An arginine on a loop of the target, a DUF4440 domain-containing protein from Cronobacter, is this site's most distinctive residue. With a second loop arginine, it forms a positive patch on a surface that also offers acidic, polar and small hydrophobic side chains.

Target sequence: MLLERLITLEQSLHGDQRRDRAWLEYLLHPQFCEVTRSGVLVSRDETIDALTQETGTACIVSDSFTLLSVNAGSAILRYRTCTPEGQRPAWRASHWVRVDETRWQLIFHQGTPAV

Starting minibinder, 91 residues: GQPFTKEALKNYEKKAEKHAKSFKKVAKAEGDKLKKAKKLQEDALKDYNAFLDFKETNVHQKKYAKPLNKAKEKFQKVLEKIKELIKKAEQ

Computed backbone of the complex, before any changes:
Amino acid sequence: MLLERLITLEQSLHGDQRRDRAWLEYLLHPQFCEVTRSGVLVSRDETIDALTQETGTACIVSDSFTLLSVNAGSAILRYRTCTPEGQRPAWRASHWVRVDETRWQLIFHQGTPAV
Amino acid sequence: GQPFTKEALKNYEKKAEKHAKSFKKVAKAEGDKLKKAKKLQEDALKDYNAFLDFKETNVHQKKYAKPLNKAKEKFQKVLEKIKELIKKAEQ
């Protein structure tokens, strides 16, 4: 199902796999950009550079996934994150686009601190 | 968010070092070790979460990425030690 597939792709960015440059270049659309939960607009290259330079263990807890289908090749995945300790909660929206028969890429991501 | 300054980073690093010193005292405490360890964890997480917001604001500026990641590791090291202490005290 599309929901489970997009959750799997999204969660690859919540752990150590997000430091793999080849994976990021495969997953992120050429026009990708994001707005962090701190309100910083970040380009594709800035995201890749920051993630691949991370040290230590990366662990984001994510849940509450809802799929908002726009059409057969475009969907928004909405979900919630926090740290393993339940801190810094945020709502997230990720816009995924299908770029061929089997390949989806992330074109936009935004986080907003949850109340 | 809080913009990067060397003084701001140094203040966060001092907080992590203070928590490491507090950990050593709690680890040697006789009596109420679990309660003291949980309070230390709460205090350390508060400072760590404030640091993470500071890092998130500044880390995409290439000049600051390395020192910010190093400071993150200082916090993570002491938090892991506190977590291990709590686990032992609950056994």

The arginines are target R37 and R88, and both form salt bridges with D53 and E56 on binder helix 2. The loop after that helix, and helix 3 beyond it, also meet the target. Each variant is made from the best design so far, the parent sequence, and compared with it; all edits are to the binder. Every structure and effect described here comes from computation, and none from experiment.

## Variant 1

Y48Q+N49D+A50D+H60R ranks far lower than the parent sequence and has no reliable bound pose. Before the edits, binder N49 rests against target Q87 and R88, and binder H60 against target V42, E46 and A50. Arginine may fit the histidine's spot poorly, or the new aspartates may crowd an already acidic helix, but these effects cannot be separated.

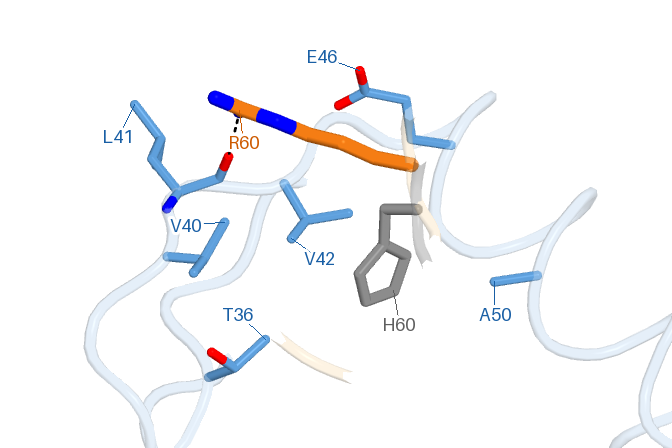
Binder H60R, with the old side chain gray and the new one orange, near target residues in blue, including V42, E46 and A50. The close-ups each come from a single predicted structure, whose polar contacts are dashed; the text counts only contacts that most of the models share.

## Variant 2

E56L+A65S+E73D is predicted to destabilize the complex greatly, leaving its geometry uncertain. Besides bridging the arginines, binder E56 hydrogen-bonds to target S38, and leucine can do neither. Shortening binder E73 may also cost its hydrogen bond to target T55.

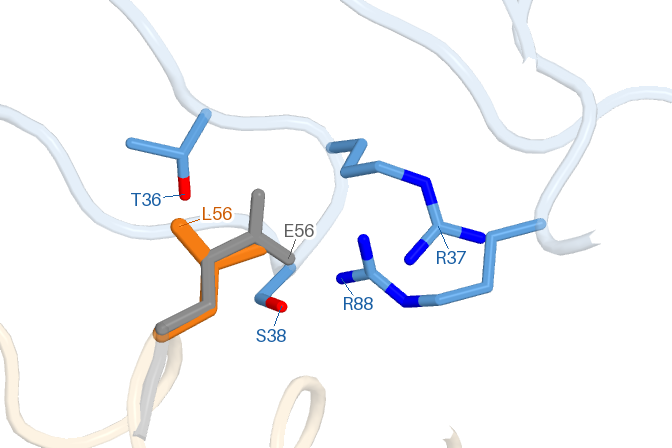
Binder E56L, overlaid on the parent sequence's pose, with target T36, R37, S38 and R88.

## Variant 3

With L52A+E56D+K62E+Q76N, the design ranks far lower and cannot be placed confidently. Aspartate keeps the charge of binder E56 but has less reach. Alanine trims binder L52, which lies against target R88, while K62E turns the salt-bridge partner of target D49 into a like charge. Any of these could matter.

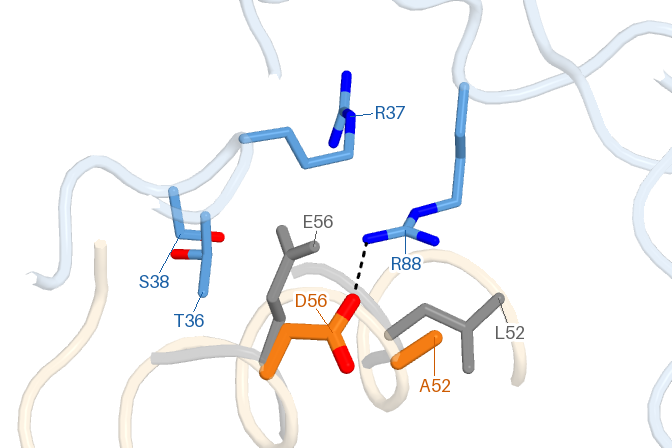
Binder E56D+L52A with target T36, R37, S38 and R88.

## Variant 4

D43E+A50K+P67K ranks lower. None of these positions holds a steady contact with the target before or after editing. Binder H60 even gains packing against target V40 and hydrogen bonds to target E46 and the target L41 backbone, so the contacts do not explain the drop.

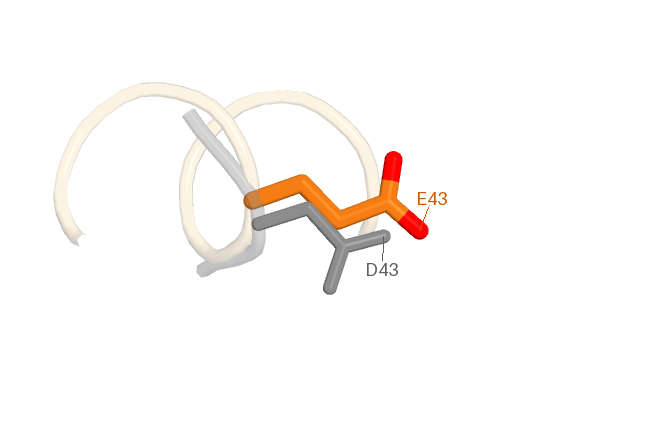
Binder D43E, with no target residue close enough to draw.

## Variant 5

F4Y+K66P+K72A ranks higher and becomes the parent sequence. Binder K72 only grazes target T55 and T57, and none of the new side chains touches the target consistently. A proline early in helix 3 could adjust the binder's shape, but the contacts leave the gain unexplained.

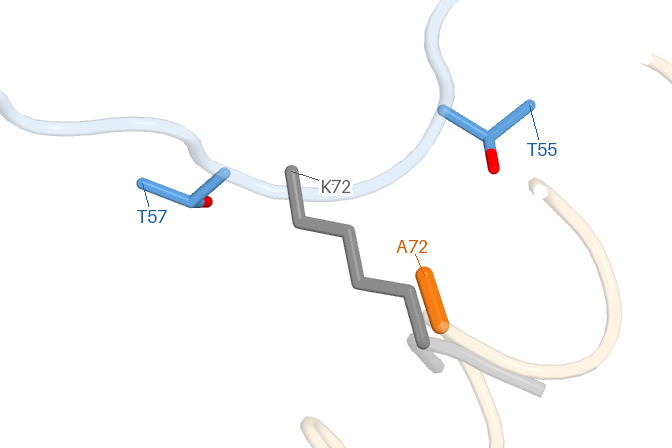
Binder K72A with target T55 and T57.

## Variant 6

A large destabilization is predicted for K55E+H60L+A65S+P66R, and no dependable pose emerges. Binder H60 sits against target V42 and E46, a mixed surface that may suit a polar ring better than leucine. K55E also brings a negative charge near target E54, and P66R removes the recently added proline.

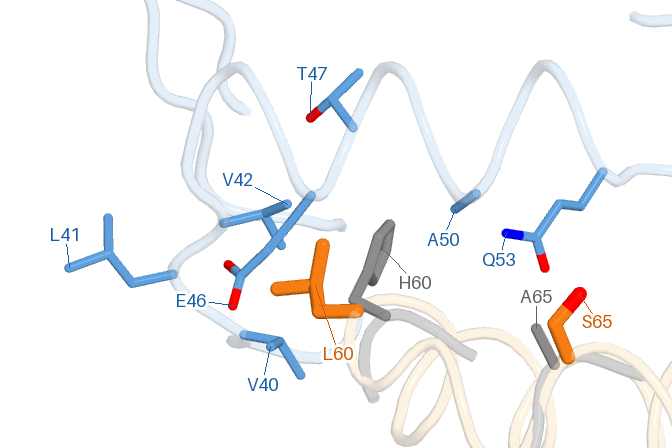
Binder H60L+A65S, overlaid on the parent sequence's pose, with target residues including V42, E46, A50 and Q53.

## Variant 7

K55R+A65V+E73D ranks far lower, with no clear docking arrangement. In the parent sequence, binder K55, A65 and E73 merely brush target E54, Q53 and T55, respectively. Such light contacts hardly account for the loss, though valine and aspartate both favor helices less than the residues they replace and might unsettle helix 3.

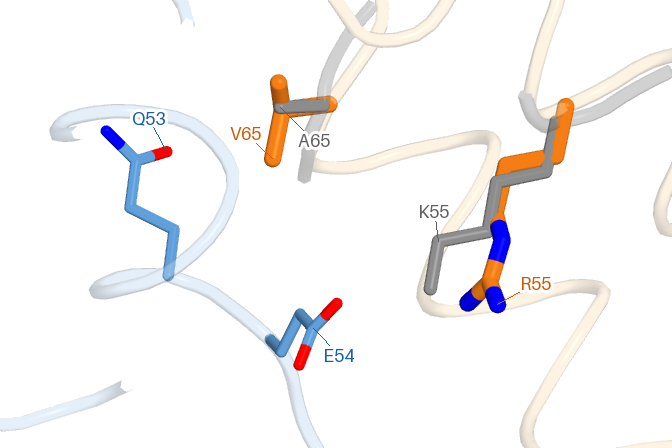
Binder A65V+K55R with target Q53 and E54.

## Variant 8

N49S+D53M+E56N is predicted to destabilize the complex severely, and its new contacts cannot be trusted. Both binder acids that pair with target R37 and R88 become neutral, which is the likeliest cause. Serine may also be too short to keep the hydrogen bond from binder N49 to target Q87.

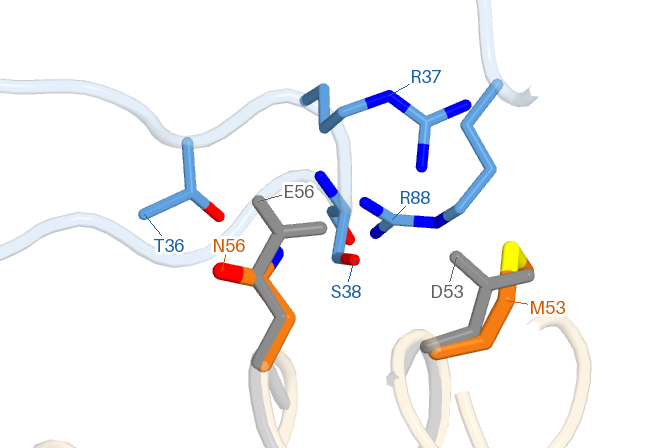
Binder E56N+D53M, overlaid on the parent sequence's pose, with target T36, R37, S38 and R88.

## Variant 9

The combination D53L+K62G+A65R ranks far lower and lacks a convincing pose. Binder E56 remains, but leucine cannot reproduce the salt bridges from binder D53 to the arginines. Glycine removes the lysine that pairs with target D49, and a bulky arginine arrives beside target Q53, so the loss cannot be assigned to D53L alone.

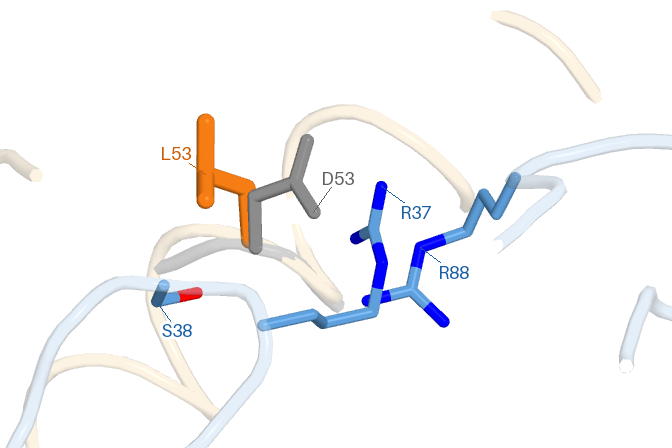
Binder D53L, overlaid on the parent sequence's pose, with target R37, S38 and R88.

## Variant 10

For N49W+V59F+Q76S, the prediction is a strongly destabilized complex of uncertain structure. Binder N49 fits against target Q87 and R88, while binder V59 just reaches target A50. Large aromatic rings may overfill these spaces, and tryptophan is unlikely to preserve the asparagine's hydrogen bond.

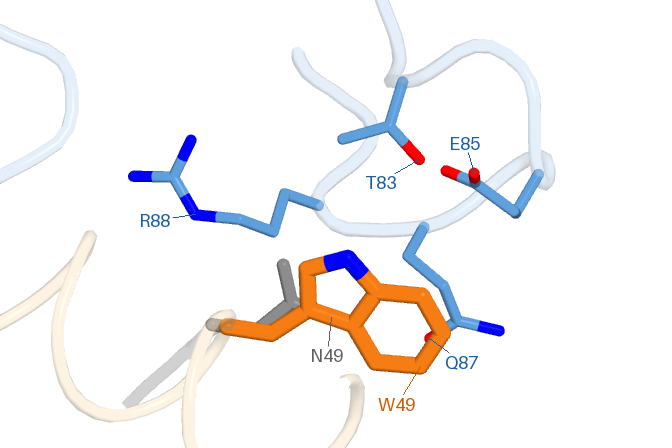
Binder N49W with target T83, E85, Q87 and R88.

## Variant 11

L45K+T57L+Q76F ranks lower. Binder K45 lies against target E85 as the leucine does, forming no salt bridge despite its charge, and binder position 57 stays in only light contact. Binder F76 gains packing against target G56 and A58. Elsewhere, binder E56 loses its packing with target T36, and binder H60 with target E46, which may outweigh that gain.

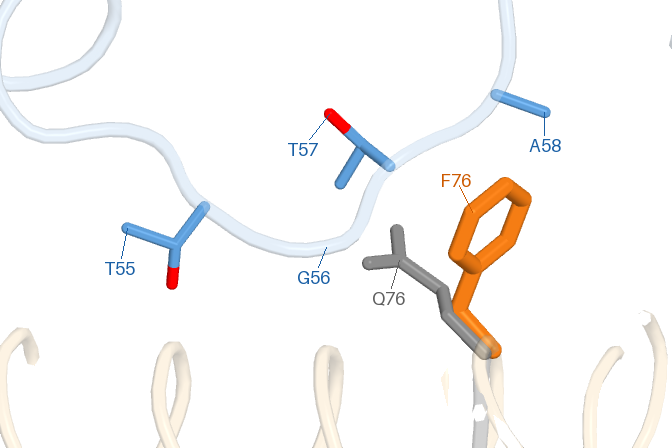
Binder Q76F with target T55, G56, T57 and A58.

## Variant 12

E30G+Y48K+K87E is predicted to stabilize the complex, and all these edits are carried forward. Neither the old nor the new residues engage the target steadily, so the contacts offer no explanation. An indirect effect on the binder's fold or charge distribution is possible.

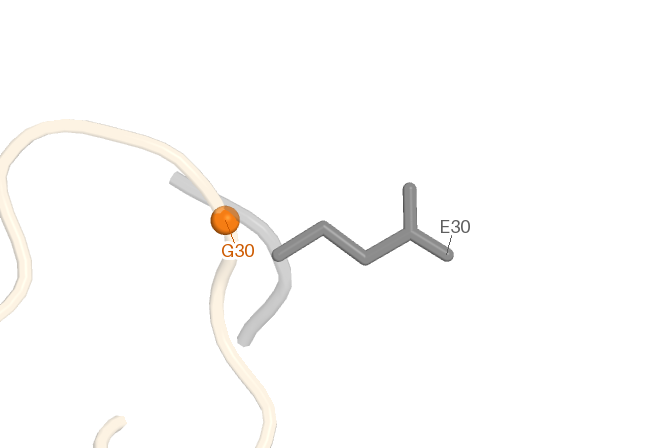
Binder E30G, with no target residue near enough to show.

## Variant 13

L45M+N49T+P66S+N69W ranks far lower, and its placement on the target is unresolved. In the parent sequence, binder L45 leans on target E85 and Q87, binder N49 hydrogen-bonds to target Q87, and binder N69 to the backbone of target Q53. Hydrogen bonds depend on distance and angle, so branched threonine and bulky tryptophan may be poor substitutes for these asparagines.

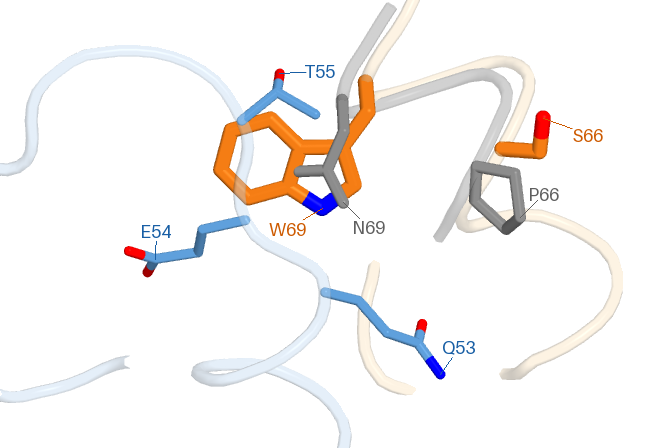
Binder N69W+P66S with target Q53, E54 and T55.

## Variant 14

With S22A+Q41L+L79V+A89L, the design ranks higher and becomes the parent sequence. The edited positions have no lasting target contact, before or after. However, binder Q76 gains a hydrogen bond to the backbone of target T57, and binder K83 gains packing and a salt bridge with target E85, while binder N49 loses packing against target Q87. Together, the edits may reseat helix 3.

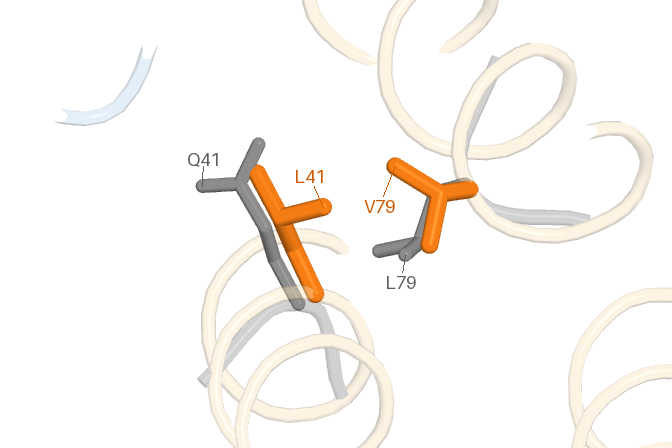
Binder L79V+Q41L, with no target residue close enough to draw.

## Variant 15

G31P+T57D+H60Y is predicted to destabilize the complex. Binder Y60 keeps the histidine's packing and adds target T36, and binder D57 turns a glancing contact with target S38 into a hydrogen bond. Binder E56, however, loses its own bond to that serine and its salt bridge to target R37, bonding to that arginine's backbone instead. The neighboring acids may compete, although the other edits could contribute.

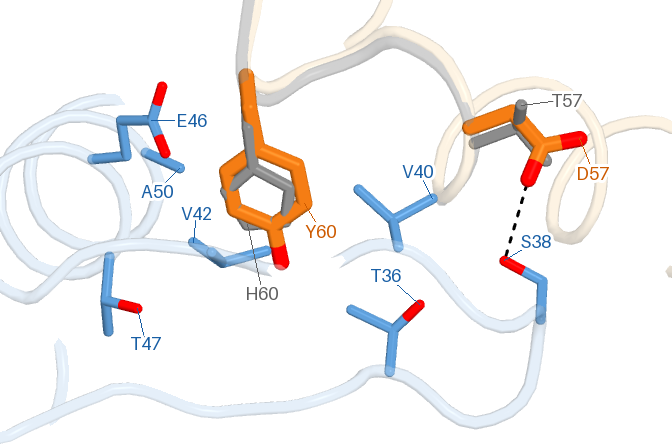
Binder H60Y+T57D with target residues including T36, S38, V42 and E46.

## Variant 16

E56R+T57I+P66I+K83M ranks far lower and yields no trustworthy pose. E56R puts a positive charge where the glutamate pairs with target R37 and R88, probably replacing attraction with repulsion. K83M also removes the charge that pairs with target E85.

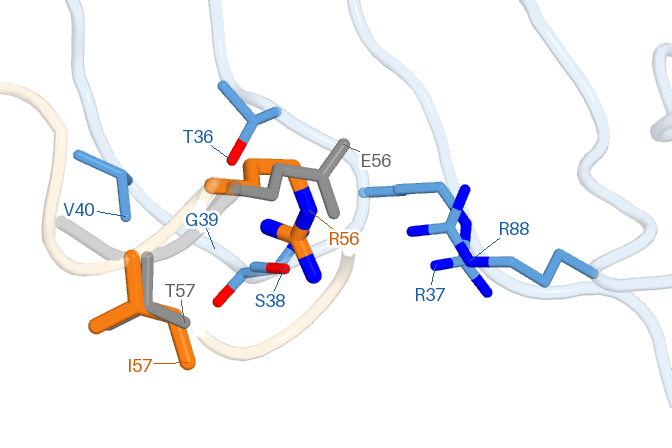
Binder E56R+T57I, overlaid on the parent sequence's pose, with target residues including R37, S38 and R88.

## The final design

Variant 14 is the best overall, ranking far higher than the start, with a confidently predicted interface. It carries F4Y+K66P+K72A, E30G+Y48K+K87E and S22A+Q41L+L79V+A89L.

Final sequence: GQPYTKEALKNYEKKAEKHAKAFKKVAKAGGDKLKKAKKLLEDALKDKNAFLDFKETNVHQKKYAPPLNKAAEKFQKVVEKIKELIEKLEQ

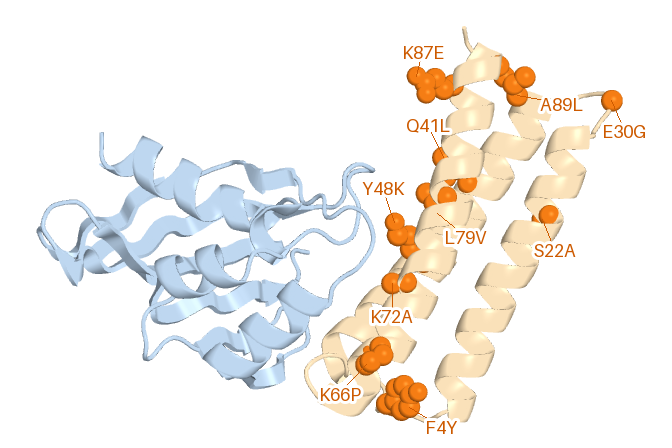
The final complex, with the target pale blue, the binder pale orange and side chains that differ from the start as orange spheres.

The predictions favor a binder that meets target R37 and R88 with acids: aspartate at position 53 and glutamate at 56, the latter also bonding to target S38. Beside them, binder leucines 45 and 52 pack against the target loop bearing E85, Q87 and R88, and a compact asparagine at binder position 49 bonds to target Q87. The polar ring of binder H60 covers target V42, E46 and A50. On helix 3, the favored side chains are polar: binder N69, E73 and Q76 hydrogen-bond along target residues 53 to 57, and the positive binder K83 pairs with target E85.

The predictions disfavor variants that neutralize, shorten or reverse the central acids, add an acid at binder position 57, or put large aromatics in place of the polar contact residues. Because edits always come in groups, these preferences are inferences. Every improvement keeps the main contact residues and changes positions with little or no direct contact.